A nanobody against a copper(I)-binding protein, round by round

The starting design is a 125-residue nanobody that sits mainly against the strands of its target, a copper(I)-binding protein. All the structures and binding effects described here come from computer prediction, and none from measurement at the bench.

Target sequence: MNRVLRTALAAAILIVTPAFAHNGVVHLGPLNISVPFTRATLPNAPVGGGFFTVENTGTEADRLVSASSSVAKDIQIHSMAMEGDVMKMRELPDGLEIPAGETVVLSPGGFHLMFMGLNQAFVEGETVTVTLTFEKAGTVDVVLPVMTSAADAPAASEHAH

Starting design: EVQLVESGGGVVQPGGSLRLSCAASGFTVSGYFMYWYRQAAGIERELIASIDPLGYKRYVDSVKGRFTISRDNSENTMYLQMNSLRAEDTGLYYCAKAKRPYSVDPPSASDYLYWGQGTLVTVSS

Structure prediction before any mutation:
């Protein structure tokens, strides 16, 4: 019993390293969600980000209508806007359209998730799970690796897939 | 109770470097859009750099590659590292803070900025 459990647990532990090497592509009906990440937060940061890419391989448009996570009180979907010479984040209260046959990128400085009312810091090397709700394709969990506070992409494991 | 105090300005020769600081109180610098503006004599203020709450940085073309915006929550301070300074960089440099972390529609009330008093940078040969 103990040797079998230790051997199985050791094998599972040795496989844990490849978990960060998985391609990170999540399939939800016609949607392919890839390039997931977030940035590490500074110690007292009141907000965090969420980033990923959504490819819609279907024939109908979809819409990211909401997101939630146990690490935040609320998550908003934002765009970036320039008004005069002032750059601002703007909430998209009706969500983000994912047109048929197109790819929409959520990235730093572009469309993004804003995690509001954080109950914990985002620590580099850990993960944050977000639940995404699409109007047509439904609901899915996406794991966001926590990268550096200046990251523009997930770790190099993205190149392996 | 929001206060922004710029420092680090001075006189420097072309090609030189300066580091500006914007010490903040009454809020956490990483919670808001933060900005650097500059104003040369007889010209309106221009936005030169910004950093959003999630850490994304933007620069106008005239300073890209020469200037770097950054922030440090432990000091509650924003910085502007200015390298390869040119005579046209001479002016009064202001830091500014967005009133809110994000805009709602309609955005007009969210256009207000809190301003520092400015720090003078003179680039002369």
């Amino acid at each position: 019993m103990n040797r079998v459990l230790r051997t199985a647990l050791a094998a599972a532990i040795l496989i844990v390293t490849p978990a960060f090497a998985h391609n990170g592509v999540v399939h939800l009906g016609p949607l392919n969600i890839s390039v997931p990440f977030t940035r590490a937060t500074l110690p007292n940061a009141p907000v965090g980000g969420g980033f990923f890419t959504v490819e819609n391989t279907g024939t109908e448009a979809d819409r990211l209508v909401s997101a939630s996570s146990s690490v935040a009180k609320d998550i908003q979907i934002h765009s970036m806007a320039m008004e005069g010479d002032v750059m601002k984040m703007r909430e998209l209260p009706d969500g983000l359209e994912i047109p048929a046959g197109e790819t929409v990128v959520l990235s730093p400085g572009g469309f993004h998730l804003m995690f509001m009312g954080l109950n914990q810091a985002f620590v580099e090397g850990e993960t944050v799970t977000v639940t995404l709700t699409f109007e047509k394709a439904g609901t899915v969990d996406v794991v966001l690796p926590v990268m550096t506070s200046a990251a523009d992409a997930p770790a190099a494991s993205e190149h392996a897939h | 109770e929001v206060q922004l105090v710029e420092s680090g300005g001075g006189v420097v020769q072309p090609g030189g470097s300066l580091r500006l600081s914007c010490a903040a109180s009454g809020f956490t610098v990483s919670g808001y859009f933060m900005y650097w503006y500059r104003q040369a004599a007889g010209i309106e203020r221009e936005l030169i750099a910004s950093i959003d709450p999630l850490g994304y940085k933007r620069y106008v073309d005239s300073v890209k590659g020469r200037f770097t915006i950054s922030r440090d929550n432990s000091e509650n301070t924003m910085y502007l590292q200015m390298n390869s300074l040119r005579a046209e960089d001479t002016g009064l440099y202001y830091c500014a803070k967005a009133k809110r972390p994000y805009s709602v529609d309609p955005p007009s009330a969210s256009d207000y900025l809190y301003w520092g008093q400015g720090t003078l940078v003179t680039v002369s040969s």

Residues are numbered sequentially along each chain, without an antibody numbering scheme. All three of the nanobody's binding loops, the CDRs, take part. In CDR1, Phe33 and Tyr35 lie on a methionine-rich surface around target Met87. CDR2 rests Leu54 near target Phe51 and makes backbone hydrogen bonds to target Arg39. In CDR3, Tyr102 hydrogen-bonds to target Gln76, and Ser103 pairs with the backbone of a target strand. Each round changes the current lead, the best design so far, beginning with this one.

1. Glycine 31 goes to asparagine and tyrosine 35 to valine. Gly31 only grazes target Pro46, while Tyr35 rests on target Val86 and hydrogen-bonds to the backbone of target Met87. Predicted engagement of the target wanes sharply, and the variant cannot be placed with confidence. Valine's side chain cannot make that hydrogen bond, a plausible cause, though either substitution could be responsible.

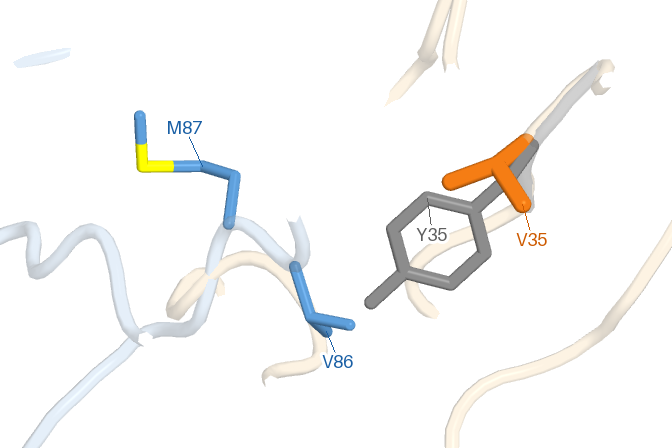
Tyrosine 35 to valine, overlaid on the lead's pose, with the old side chain gray, the new one orange, and target Val86 and Met87 blue. The close-ups each come from a single predicted structure, whose polar contacts are dashed; only those that persist from model to model count as bonds in the text.

2. Serine 30, which brushes target Leu42, Ala45 and Pro46, changes to lysine. The model says this greatly weakens the interface, and it offers no reliable pose. A long, charged side chain may crowd that target loop, though such light contacts explain little.

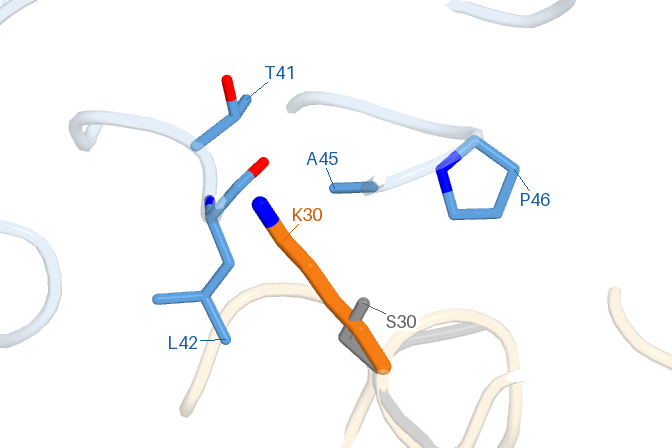
Serine 30 to lysine, overlaid on the lead's pose, near target Leu42, Ala45 and Pro46.

3. Phenylalanine 33 goes to tryptophan and proline 107 to glycine. Phe33 lies against target Met80, Met87, Lys88 and Met89, and Pro107, in CDR3, against target Arg90. Judged against the current lead, the predicted hold is far looser, with no dependable placement. The larger ring may not fit, or glycine may leave CDR3 too flexible.

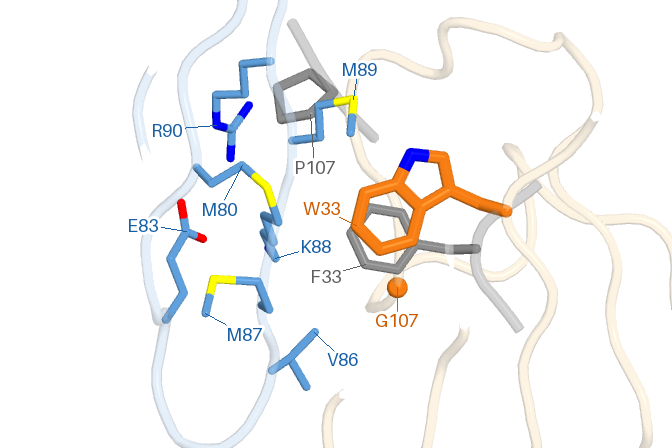
Phenylalanine 33 to tryptophan and proline 107 to glycine, with target Met80, Met87, Met89 and Arg90.

4. Glycine 55, whose backbone hydrogen-bonds to target Arg39, changes to tryptophan. The variant is predicted to lose much of its affinity, and its position becomes uncertain. Glycine needs little room and allows unusual backbone angles, either of which may matter in this part of CDR2.

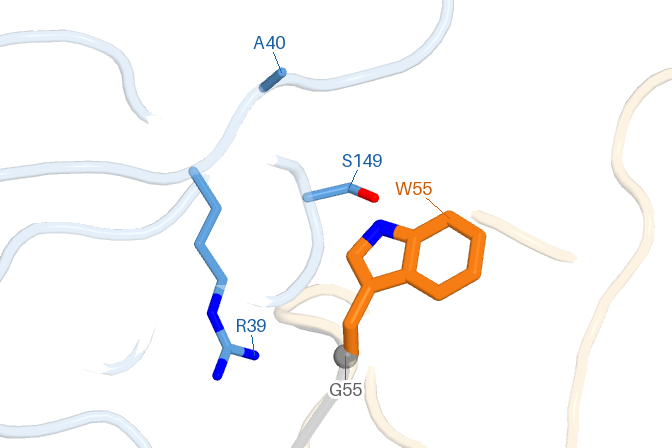
Glycine 55 to tryptophan, with target Arg39, Ala40 and Ser149.

5. Glycine 55 goes to aspartate and proline 101 to lysine. The glycine bonds to target Arg39, and the proline, in CDR3, just reaches target Met89. Computed engagement falls steeply, leaving no trustworthy pose. An acid near an arginine sounds attractive, but losing glycine's freedom may outweigh any charge pairing. The lysine could also be at fault.

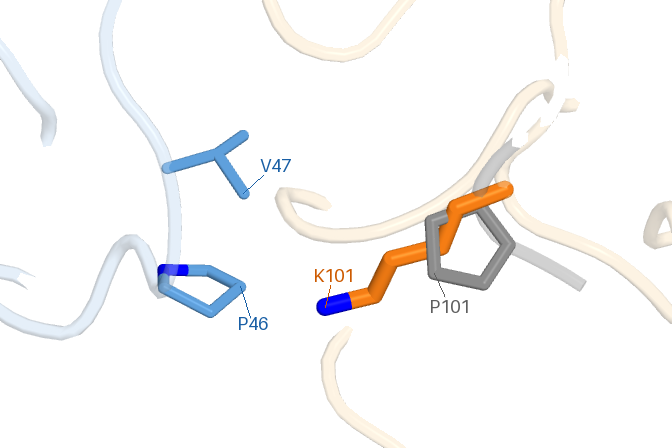
Proline 101 to lysine, overlaid on the lead's pose, near target Pro46 and Val47.

6. Aspartate 111, a CDR3 residue with no consistent target contact, changes to lysine. The model says this severely weakens the interface, and it cannot settle on a complex. The contacts do not explain the result, although repulsion from nearby target Lys88 is one possibility.

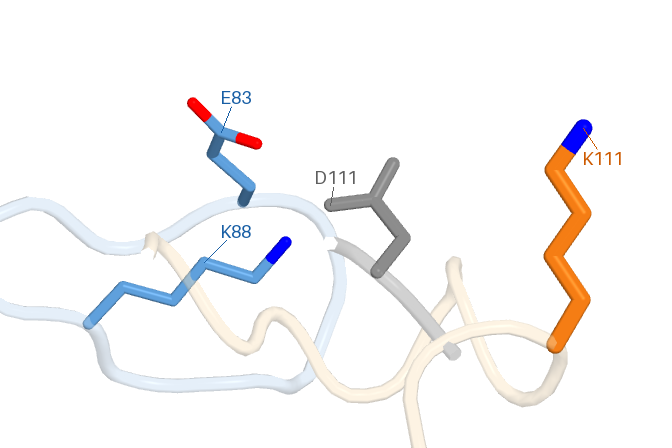
Aspartate 111 to lysine, overlaid on the lead's pose, near target Glu83 and Lys88.

7. Tyrosine 35 goes to isoleucine and proline 53 to tyrosine. Tyr35 holds target Val86 and Met87, while Pro53, in CDR2, sits on target Met89 and Met114. Next to the current lead, the modelled hold is much looser, and no convincing pose emerges. A missing hydrogen bond at 35 and crowding at 53 are both plausible reasons.

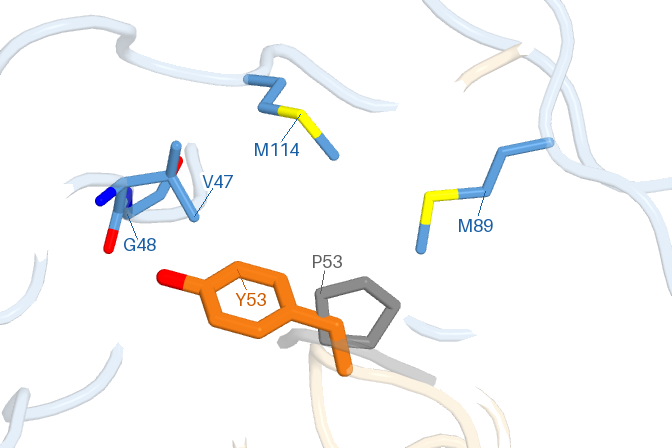
Proline 53 to tyrosine, with target Val47, Gly48, Met89 and Met114.

8. Aspartate 52, which lies against target Met89, changes to isoleucine. The variant suffers a large loss of predicted affinity and has no reliable placement. A greasy side chain might seem to suit a methionine neighbor, but the small, polar aspartate may help shape CDR2 in a way isoleucine cannot.

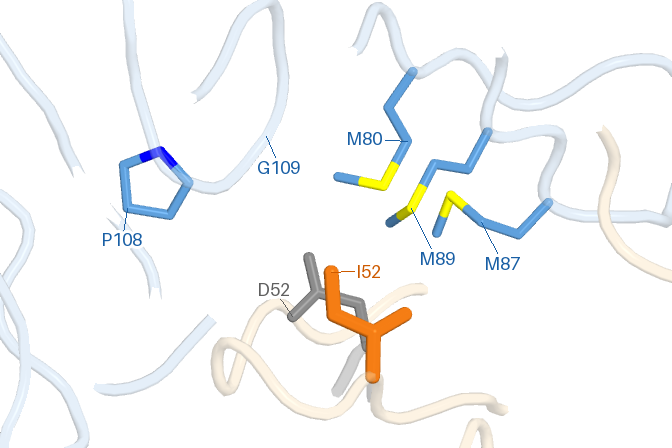
Aspartate 52 to isoleucine, with target Met80, Met87 and Met89.

9. Serine 110 goes to glycine and aspartate 111 to alanine. Neither keeps a steady touch on the target. Predicted engagement drops a long way, and the binding arrangement is left unresolved. Direct contacts offer no explanation, so an effect on the shape of CDR3 is only a guess.

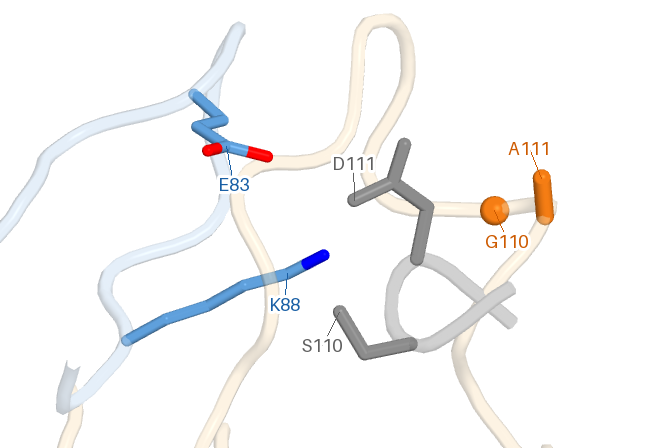
Serine 110 to glycine and aspartate 111 to alanine, overlaid on the lead's pose, near target Glu83 and Lys88.

10. Arginine 58, a CDR2 residue resting on target Met87, changes to phenylalanine. The model says this strengthens the interface, and the variant becomes the current lead. Phe58 keeps target Met87 and adds target Met82. Elsewhere, binder Leu47 gains target Met82 and binder Asp52 gains target Met80, while binder Ser103 slips off target Lys88. An aromatic ring probably suits these nonpolar, sulfur-bearing side chains better than a charged group does.

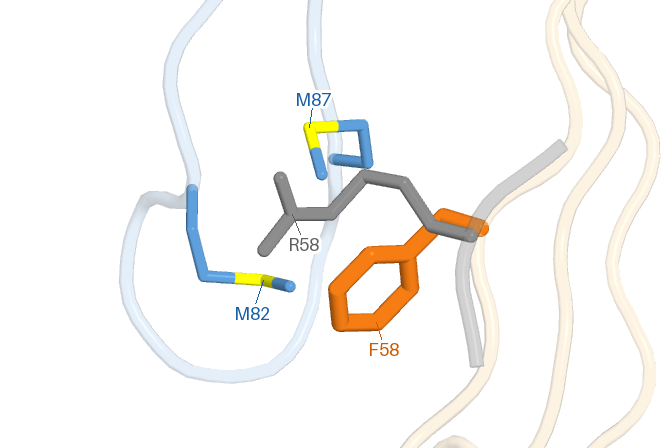
Arginine 58 to phenylalanine, with target Met82 and Met87.

11. Tyrosine 35 goes to valine, this time alone. In the current lead it lies on target Val86 and Met87 and hydrogen-bonds to the latter's backbone. Compared with that lead, the predicted hold is far looser, with no credible pose. This isolates the substitution and suggests that tyrosine's reach, its hydroxyl or both are needed.

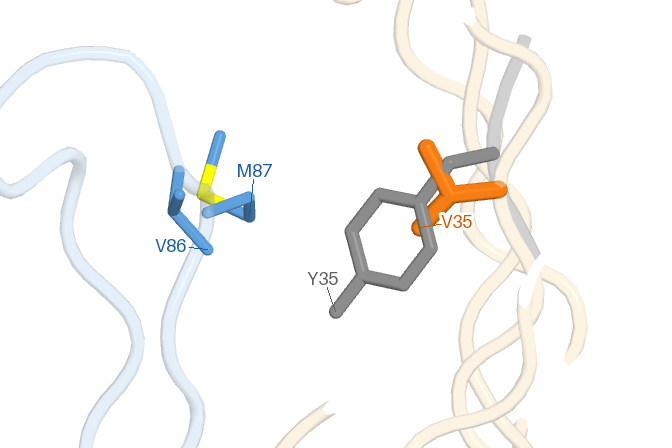
Tyrosine 35 to valine, with target Val86 and Met87.

12. Leucine 54 changes to glycine. Its side chain nestles among target Val47, Gly48, Gly49, Phe51, His112 and Met114, and its backbone bonds to target Arg39. The variant loses a great deal of computed affinity and cannot be positioned confidently. Removing the side chain likely leaves this largely nonpolar patch unfilled.

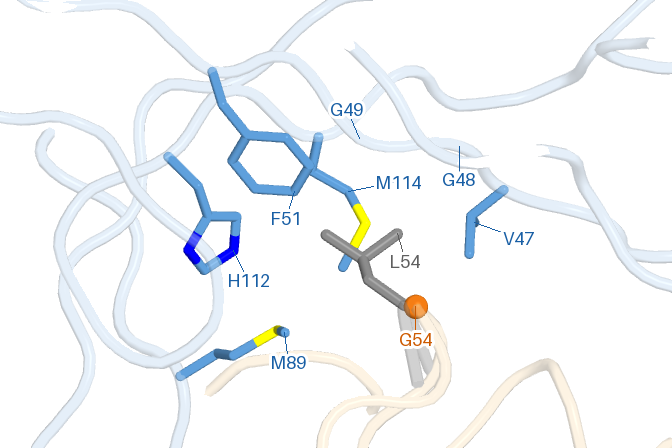
Leucine 54 to glycine, overlaid on the lead's pose, with target Val47, Phe51, His112 and Met114.

13. Phenylalanine 33, still against target Met80, Met87, Lys88 and Met89, goes to leucine. Predicted engagement intensifies, so Leu33 joins Phe58 in the current lead. Leucine keeps those neighbors except target Met80. Binder Tyr112 now meets target Val86 and Lys88, while a salt bridge that the previous lead had between binder Asp111 and target Lys88 disappears. A smaller nonpolar side chain may let the surrounding loops settle more comfortably.

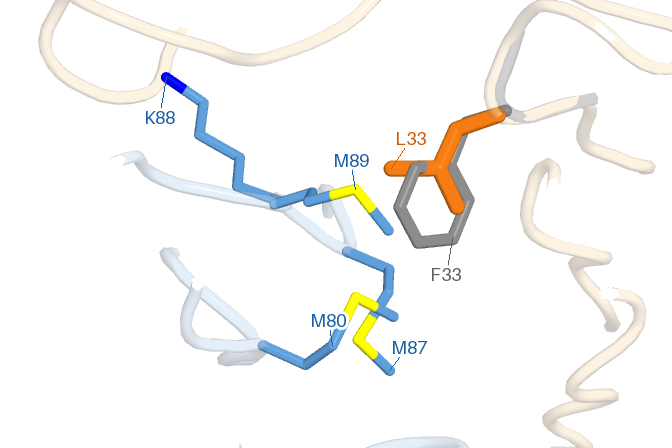
Phenylalanine 33 to leucine, with target Met80, Met87, Lys88 and Met89.

14. Aspartate 52 goes to methionine and proline 53 to phenylalanine. Asp52 touches target Met80 and Met89, and Pro53 touches target Met114. The model says the pair weakens the interface drastically, yielding no firm pose. As in rounds 7 and 8, bulkier residues may distort CDR2 beside Leu54, though the two effects cannot be separated here.

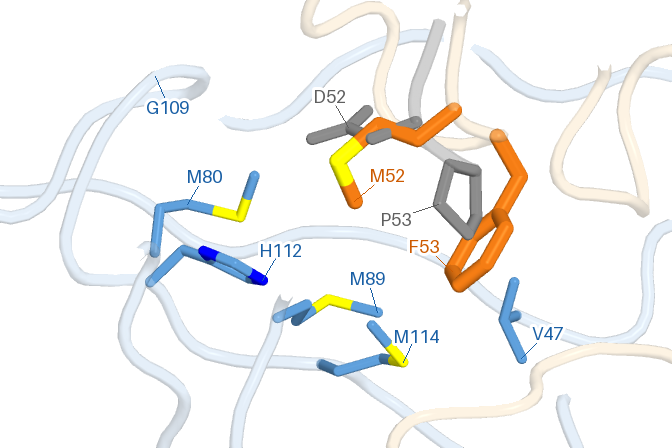
Aspartate 52 to methionine and proline 53 to phenylalanine, with target Met80, Met89 and Met114.

15. Tyrosine 56 goes to leucine and serine 108 to arginine. In CDR2, Tyr56 covers target Pro108 and Gly109, while in CDR3, Ser108 skims target Lys88. Against the current lead, the expected hold is much looser. Leu56 reaches only target Pro108, and the new arginine finds no lasting partner. Binder Pro53, Arg71 and Asn73 also lose their contacts with target Met114, Leu42 and Pro43, respectively. A flat ring may fit the target's proline-glycine loop better, but the arginine could share the blame.

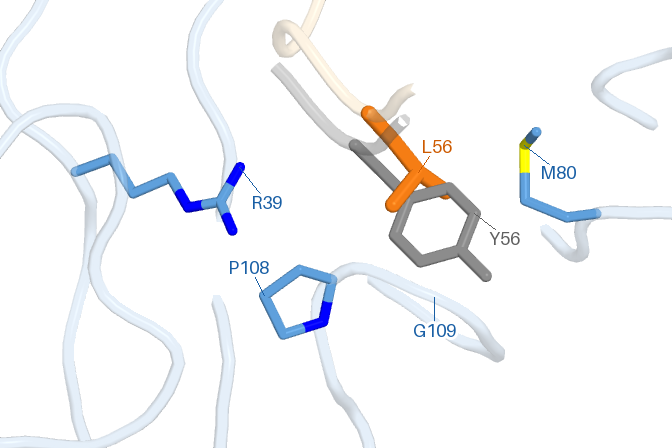
Tyrosine 56 to leucine, with target Arg39, Met80, Pro108 and Gly109.

16. Leucine 33, in contact with target Met87, Lys88 and Met89, changes to arginine. The variant's predicted affinity falls heavily, and no clear pose remains. A positive charge is probably unwelcome among methionines and beside a lysine, at a site that seems to prefer a modest nonpolar group.

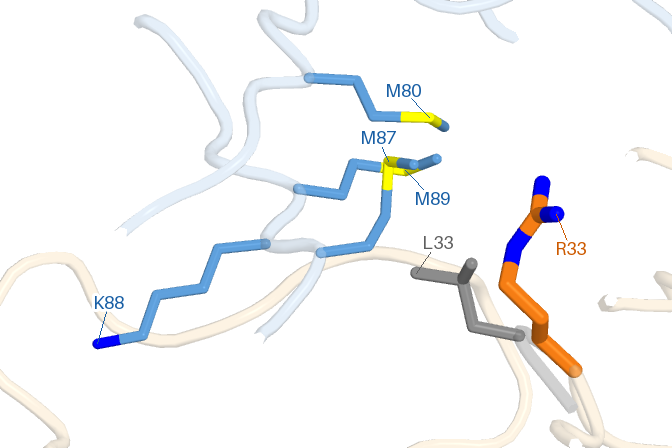
Leucine 33 to arginine, with target Met80, Met87, Lys88 and Met89.

17. Serine 103 goes to threonine and proline 107 to valine. In the current lead, Ser103 bonds backbone to backbone with target Met89, and Pro107 only brushes target Glu83, Lys88 and Arg90. Modelled engagement grows, and both substitutions are carried forward. Thr103 pairs with the backbones of target Met89 and Glu91, and the backbone of Val107 hydrogen-bonds to target Lys88. Threonine favors extended strands, and replacing proline frees the backbone, so either or both may help CDR3 line up with the target.

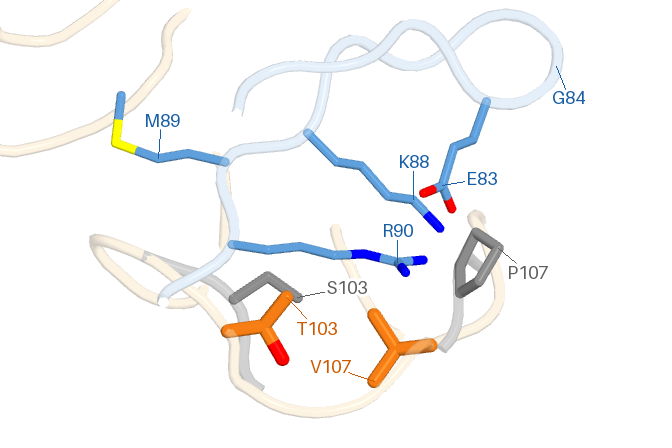
Serine 103 to threonine and proline 107 to valine, with target Glu83, Lys88, Met89 and Arg90.

18. Binder leucine 113, which leans on target Val86 from CDR3, changes to proline. The model says this weakens the interface, so the current lead stays. Pro113 makes no stable target contact, and binder Tyr112 loses target Lys88. Proline's short reach and rigid backbone probably pull this stretch out of position.

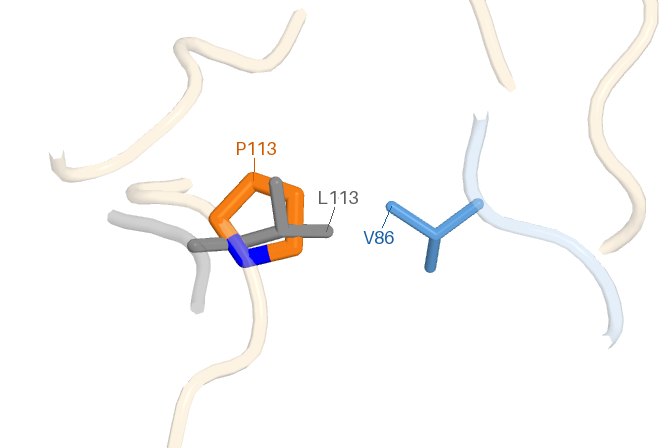
Leucine 113 to proline, with target Val86.

The best design overall is the lead from round 17, which is predicted to bind far better than the start. It carries phenylalanine 33 to leucine, arginine 58 to phenylalanine, serine 103 to threonine and proline 107 to valine.

Final design: EVQLVESGGGVVQPGGSLRLSCAASGFTVSGYLMYWYRQAAGIERELIASIDPLGYKFYVDSVKGRFTISRDNSENTMYLQMNSLRAEDTGLYYCAKAKRPYTVDPVSASDYLYWGQGTLVTVSS

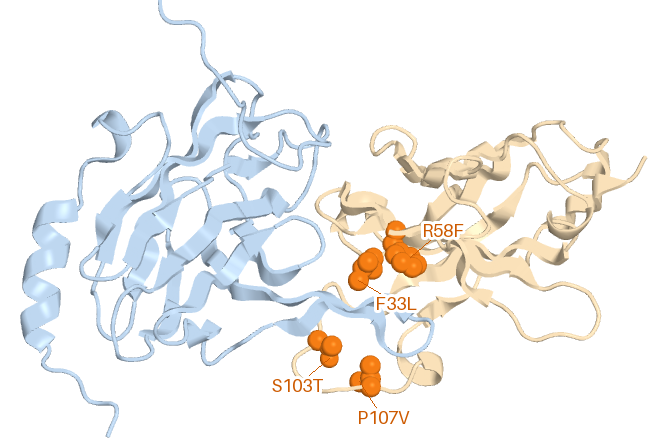
The whole final complex, with the target pale blue, the binder pale orange, and the side chains that differ from the start as orange spheres.

For this target, the predictions favor a binder that covers the methionines with well-fitted nonpolar side chains. In the confidently modelled final complex, binder Leu33 lies on target Met80, Met87 and Met89, and binder Phe58 on target Met82 and Met87. A leucine at binder position 54 fills the patch around target Phe51 and Met114.

They also favor hydrogen bonds along the target's backbone from Asp85 to Glu91. The binder supplies these through Tyr35, Tyr37 and the backbone of Thr103, whose benefit is seen only together with Val107. Around this core, binder Tyr56 covers target Pro108 and Gly109, binder Tyr102 (never varied) meets target Gln76 and His78, and binder Tyr112 and Leu113 rest on target Val86.

On the binder, the predictions argue against shrinking Tyr35 or Leu54, adding positive charge at 30, 33 or 111, and placing proline at 113. They favor keeping CDR2 compact at Asp52, Pro53 and Gly55, although the evidence for Pro53 comes only from paired substitutions. Even on a surface this rich in methionine, extra nonpolar bulk appears to help only where it fits.